# Mutating a minibinder against the TonB C-terminal domain

We began with a 70-residue minibinder, built from one helix and four strands, set against the C-terminal domain of TonB from Chryseobacterium.

Target: MKKLFVIIILMGFGKVFSQETVSFKQENINTDDKIYTEADKIPEYPGGMIVFQKSFSQAFNKNNISETGDLSTEAQFVVSKEGFITEVKTLGYSRSLNQEVERAIKAVKEKWVPAEIKGKPINFRFRLPVKMNIP

Starting design: EEEEEEEVVEEVEAESEEEMKAAKAEAEEKAEEKAREYKKKGYAYMMNILPPEVKKGKYKFPVVLIRLAN

The predicted pose of the binder on its target:
Amino acid sequence: MKKLFVIIILMGFGKVFSQETVSFKQENINTDDKIYTEADKIPEYPGGMIVFQKSFSQAFNKNNISETGDLSTEAQFVVSKEGFITEVKTLGYSRSLNQEVERAIKAVKEKWVPAEIKGKPINFRFRLPVKMNIP
Amino acid sequence: EEEEEEEVVEEVEAESEEEMKAAKAEAEEKAEEKAREYKKKGYAYMMNILPPEVKKGKYKFPVVLIRLAN
């Protein structure tokens, strides 16, 4: 006499795994949009500031500079509380150097760890002096 | 002989605000000395003074001097 075993194993991964309840807790709470120049923790580039500088210098093309000799500028850029570079500007007399420095900074695209005050992410303005010589 | 970028990193450790200012000045001077070498050799270069990094409770000042190719 044979007994019928009916084993129904339903193994379904055919469902949407990232289906979440679209339930946004959009509080009407103002966030601080101030740009700081001091912080408890300054922004960190992934791998450190040396890695940022290497990426910047690799993006930099000296052939875009129209002058020769000693040149300088100061780049200022904001690392947002979301970790992205915004507001790139330069304070120097060489237009071509300024434009290339701004272009090269914008070409560095990794997400930063933002600056913090009391554990809260903030917008932070970095200053990057750039000195160079082109013979 | 100038076919590639060279990177020279000067780091100086400091434990206080006063030491930090002195360390920054020392790092800048070391980088300027190397930059004068590059200038004498006719090398294009770039120098950056990066924000201090805190490593193991000490401040480190990376001053980066890059010999530019071409």

The binder's second strand lay alongside a target strand, with its Tyr45 and Met47 making backbone hydrogen bonds to target Asn133 and Lys131. Binder Met46 rested on target Phe56, Phe60 and Val130, while binder Asn48, Leu50, Val64 and Ile66 gathered around Gln53 on a target helix. From the binder's helix, Glu32 and Lys39 formed salt bridges to target Lys131 and Asp70.

All the structures, and every verdict on whether a mutation helped, hurt or left binding alone, came from computation rather than measurement.

## Gly42 to Val, Ala44 to Ile, Asn48 to Pro

With these three binder mutations, predicted affinity fell sharply from that of the starting design. Asn48 had hydrogen-bonded to target Gln53 and the backbone of Pro129. Proline cannot donate those bonds and suits a strand poorly. The mutant could not be placed reliably, however, and the two loop mutations may have shared the blame.

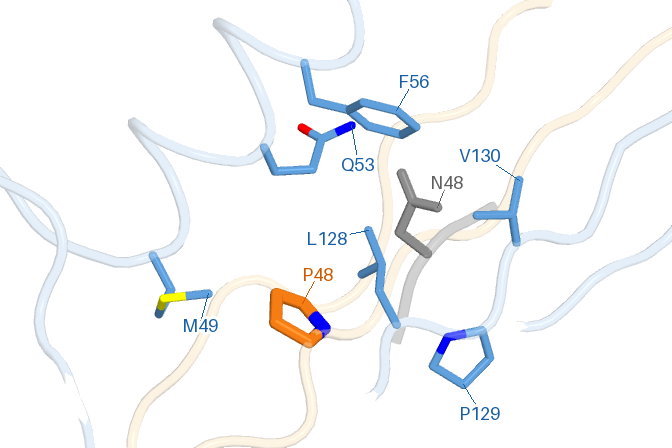
Asn48 to Pro, laid onto the earlier pose near target Gln53 and Pro129, with the old side chain gray, the new one orange and target residues blue. In every panel, a dashed line is a polar contact in that particular model; the discussion ignores those that don't recur across predictions.

## Tyr43 to Ser, Met46 to Tyr

This mutant was predicted to bind worse. Loop position 43 only brushed the target either way. Binder Tyr46 gained hydrogen bonds to target Gln53 and Ser57 and kept Phe56, but lost Phe60 and Val130. A flexible methionine probably fitted that hydrophobic patch better than a rigid ring with a polar tip.

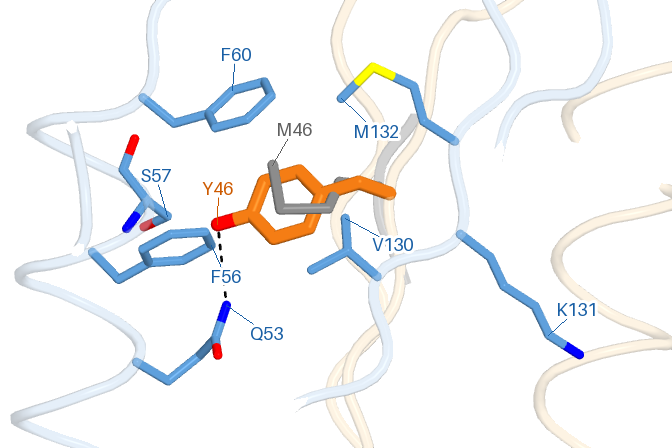
Met46 to Tyr, among target Gln53, Phe56, Ser57, Phe60 and Val130.

## Gly42 to Trp, Pro52 to Ile

The predicted effect of this pair was strongly negative, and no dependable pose emerged. Binder Gly42 had only grazed target Pro135, and Pro52 had no lasting contact. Both were loop residues with unusual backbone preferences, so replacing them may have distorted the binder itself.

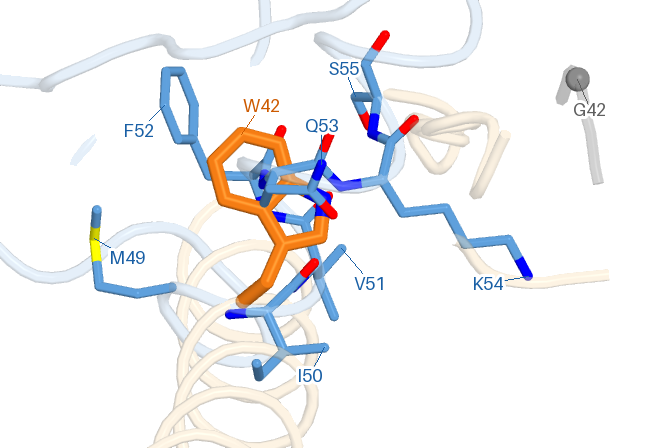
Gly42 to Trp, laid onto the earlier pose, with target Met49 through Ser55 drawn.

## Glu7 to Asp, Gly42 to Ser, Leu50 to Thr

By the model, this mutant was far less likely to bind, and its placement was uncertain. Binder Glu7 had been marginal to the interface, but Leu50 had covered target Met49, Ile50 and Gln53, which a short, polar threonine would struggle to do. Losing Gly42 was an equally plausible cause.

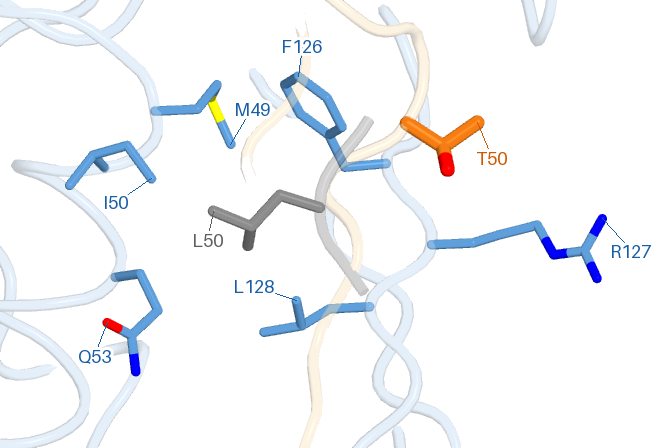
Leu50 to Thr, laid onto the earlier pose beside target Met49, Ile50 and Gln53.

## Glu3 to Val, Leu68 to Phe

Predicted affinity rose with these two mutations, and the mutant became the best design so far. On the binder's fourth strand, Leu68 had leaned on target Lys62, and the larger phenylalanine reached Phe60 and Met132 as well. Binder Val3 made only light contact with target Ser57. The added hydrophobic packing seemed the likelier explanation, though neither mutation was tested alone.

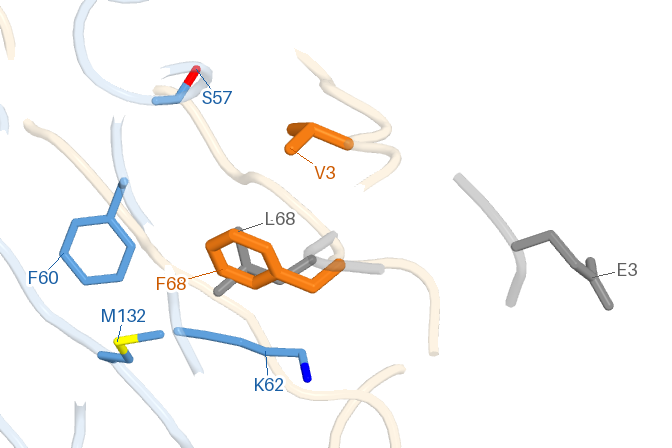
Leu68 to Phe and Glu3 to Val, with target Ser57, Phe60, Lys62 and Met132.

## Glu15 to Ser, Glu26 to Lys

This pair was predicted to boost binding and was carried forward into the best design so far. Neither the loop position nor the helix position touched the target consistently, so contacts offered no explanation. Reducing the binder's considerable negative charge may have helped.

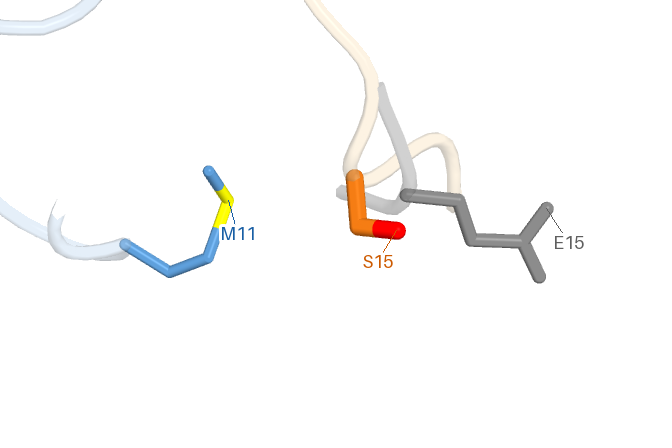
Glu15 to Ser, with the old binder laid onto the new pose and target Met11 drawn.

## Lys34 to Arg, Ala44 to Ile

Predicted affinity held about level, so the mutant was set aside. Binder position 34 stayed clear of the target, while Ile44 settled against target Lys62, which alanine had only skimmed. On the binder's first strand, Glu5 lost its hydrogen bond to target Ser57 and Glu6 gained one.

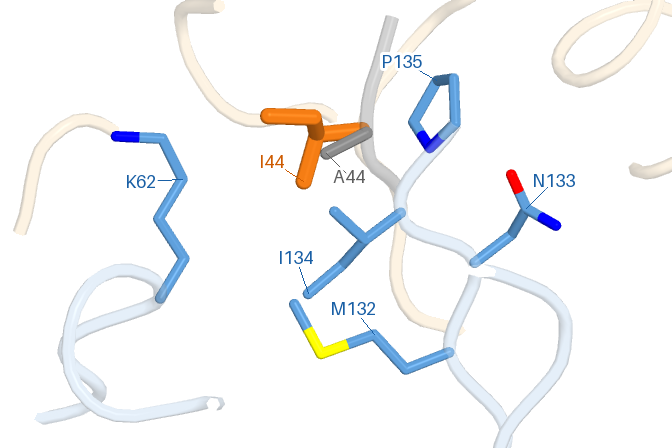
Ala44 to Ile, near target Lys62 and Met132 through Pro135.

## Glu7 to Val, Ala25 to Glu, Ala44 to Ile

These mutations were predicted to leave binding essentially unchanged and were not kept. Binder Ile44 now lay against both Lys62 and Ile134 of the target. Val7 gave up a faint contact with target Ile50, and position 25 remained outside the interface. The extra packing brought no net gain in this combination.

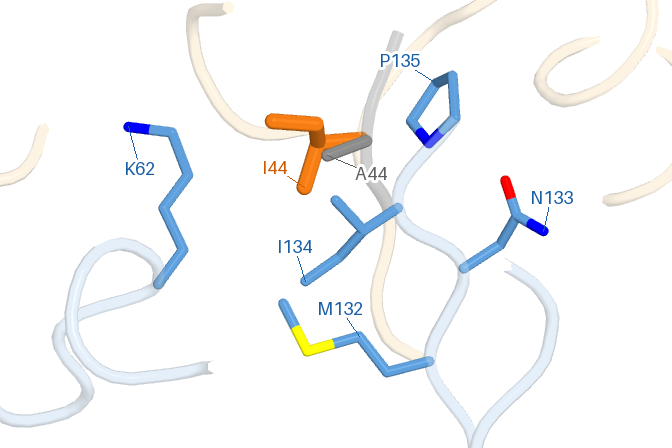
Ala44 to Ile, beside target Lys62 and Ile134.

## Lys24 to Glu, Tyr43 to Lys, Phe68 to Tyr

The predicted effect was roughly neutral, and the best design so far stood. Binder position 24 made no regular contact, and position 43 stayed peripheral. Tyr68 lost target Phe60 but retained Lys62 and Met132, suggesting that either aromatic ring could serve there.

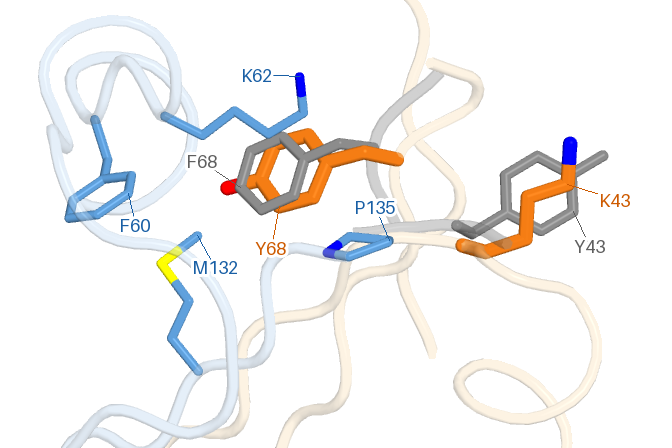
Phe68 to Tyr and Tyr43 to Lys, with target Phe60, Lys62, Met132 and Pro135.

## Ala44 to Asn, Ala69 to Gln

This mutant was predicted to bind much worse. Yet binder Asn44 lay against target Lys62 and Pro135, and the backbone of Gln69 hydrogen-bonded to Lys62, so the contacts did not explain the drop. One possibility was that polar asparagine was costly to bury without a hydrogen-bonding partner.

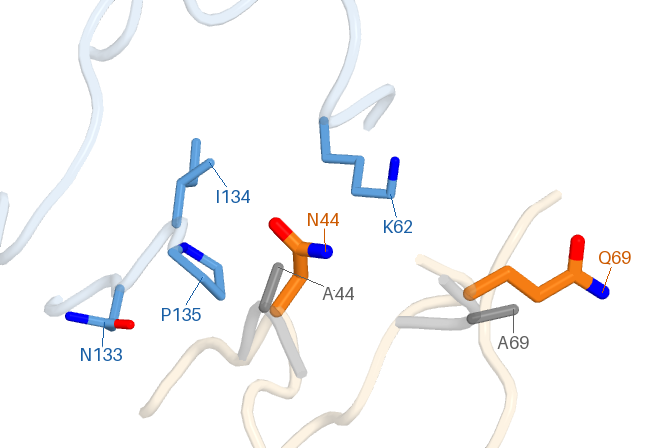
Ala44 to Asn and Ala69 to Gln, near target Lys62 and Pro135.

## Ser15 to Gly, Asn48 to Gly

Predicted affinity fell with the two glycines. Binder position 15 remained away from the target, but Gly48 lost both the hydrogen bond and the packing that asparagine had made with target Gln53. Glycine may also have loosened the strand that paired with the target.

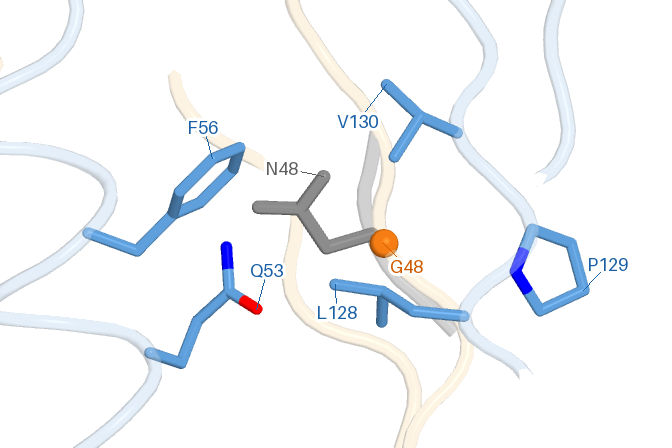
Asn48 to Gly, near target Gln53, Phe56 and Pro129.

## Gly42 to Asp, Tyr59 to Leu

These mutations were predicted to diminish binding greatly, and no trustworthy pose was found. Binder Tyr59, on the fourth strand, had no persistent target contact, though it may have supported the fold. Every mutant lacking Gly42 had now fared very poorly, suggesting that the loop needed glycine's backbone freedom, although each had carried other mutations too.

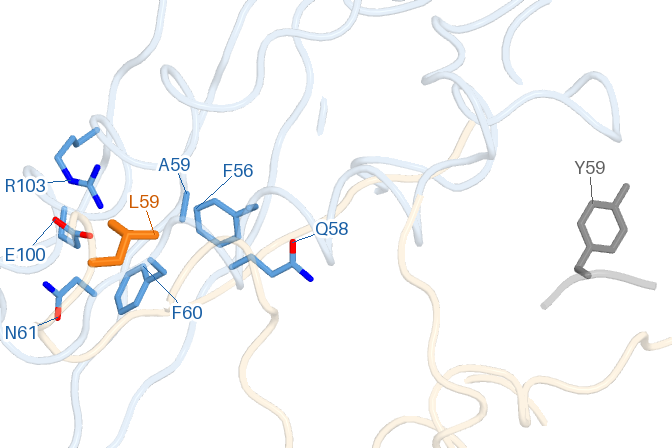
Tyr59 to Leu, laid onto the earlier pose, with target Phe56, Gln58, Phe60 and Asn61.

## Glu1 to Ser, Met47 to Arg, Val54 to Leu

The model made this mutant less likely to bind. Binder Ser1 and Leu54 had little or no contact with the target. Arg47 kept the backbone hydrogen bond to target Lys131 but put a positive charge beside it, and the salt bridge from binder Glu32 disappeared. Repulsion was the probable cost.

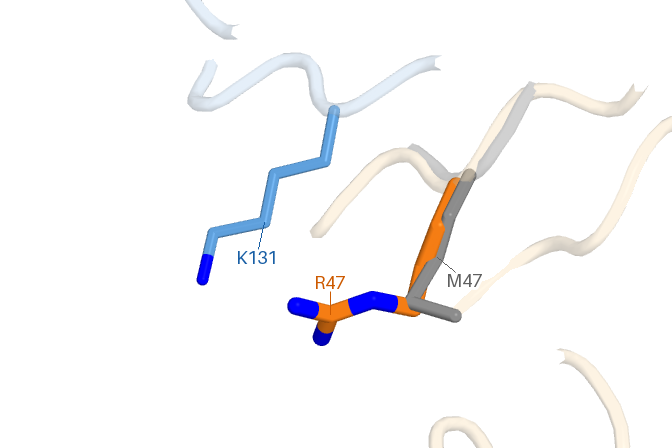
Met47 to Arg, beside target Lys131.

## Met20 to Leu, Phe68 to Leu

The predicted effect here was negative. Binder position 20 lay away from the interface. Leu68 still touched target Phe60 and Lys62 but no longer reached Met132, and binder Asn48 lost its hydrogen bond to Gln53. Since both phenylalanine and tyrosine had reached Met132, that contact may have been the ring's advantage.

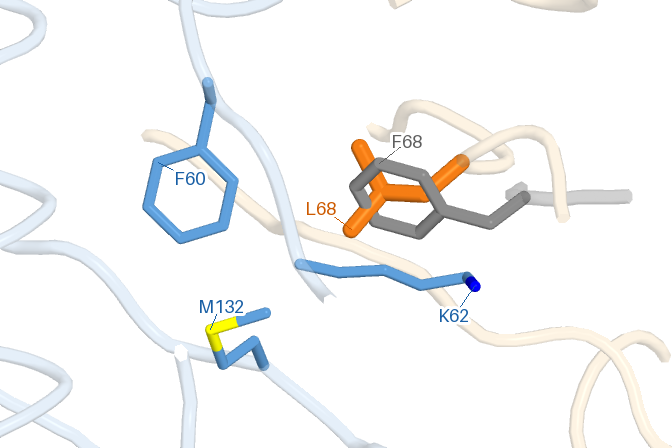
Phe68 to Leu, with target Phe60, Lys62 and Met132.

## Tyr45 to Leu, Pro51 to Leu

Predicted affinity fell steeply for this pair. Binder Leu45 preserved the backbone hydrogen bond to target Asn133 but lost tyrosine's packing against it. Leu51 kept target Phe126 and exchanged Met49 for Ile42. Losing the flat ring, or the rigid proline just after the pairing strand, could have been responsible.

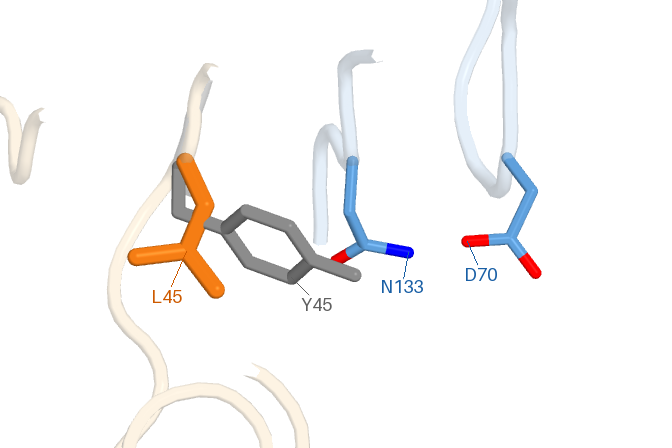
Tyr45 to Leu, near target Asp70 and Asn133.

## Glu5 to Val, Lys34 to Arg, Ala44 to Ile

This mutant was predicted to bind better and became the best design so far. Binder Val5 traded glutamate's hydrogen bond to target Ser57 for packing on Lys54, and the pose shifted. Ile44 rested on target Lys62, while Arg34 stayed off the interface. The last two mutations had been neutral together, so Glu5 to Val made the difference in this background, perhaps because valine suits a strand and could lie along lysine's hydrocarbon stem.

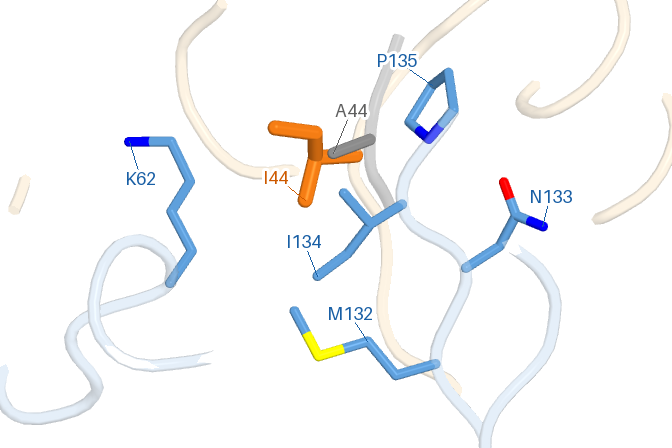
Ala44 to Ile, with target Lys62 and Met132 through Pro135.

## The overall best design

That last mutant was the overall best, with a confidently modelled interface and a predicted affinity far above the start. It carried Val3, Val5, Ser15, Lys26, Arg34, Ile44 and Phe68.

Final design: EEVEVEEVVEEVEASSEEEMKAAKAKAEEKAEERAREYKKKGYIYMMNILPPEVKKGKYKFPVVLIRFAN

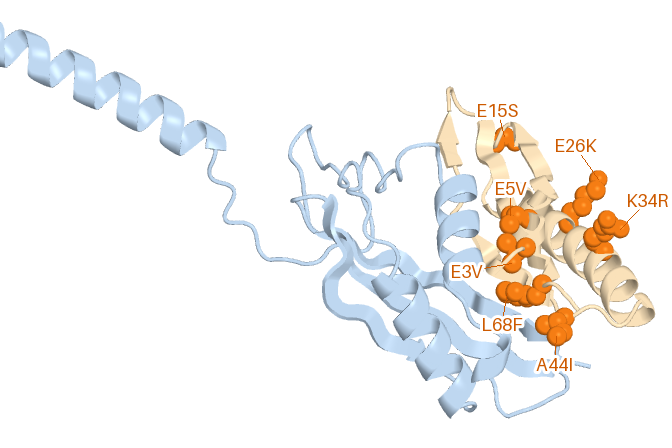
The final complex, with the target pale blue, the binder pale orange and the side chains that differ from the start as orange spheres.

## What this target wants

The predictions favored a binder strand paired with the target's, with Tyr45, Met47 and Ile49 bonding through their backbones to target Asn133, Lys131 and Pro129. Along it they preferred a ring at 45, a flexible hydrophobic side chain at 46 for target Phe56, Phe60 and Val130, and an uncharged one at 47. Binder Asn48 and Leu50 met target Gln53, Pro51 met Phe126, and Glu32 and Lys39 kept their salt bridges to Lys131 and Asp70.

Around that core, the predictions favored an aromatic residue at binder position 68, reaching target Met132, and valines at 3 and 5 against target Ser57 and Lys54. Alanine and isoleucine both suited position 44. With the caution that these mutations always came in groups, the predictions argued against replacing binder Gly42 or the prolines at 51 and 52, putting asparagine at 44, putting glycine or proline at 48, and placing a positive charge beside target Lys131.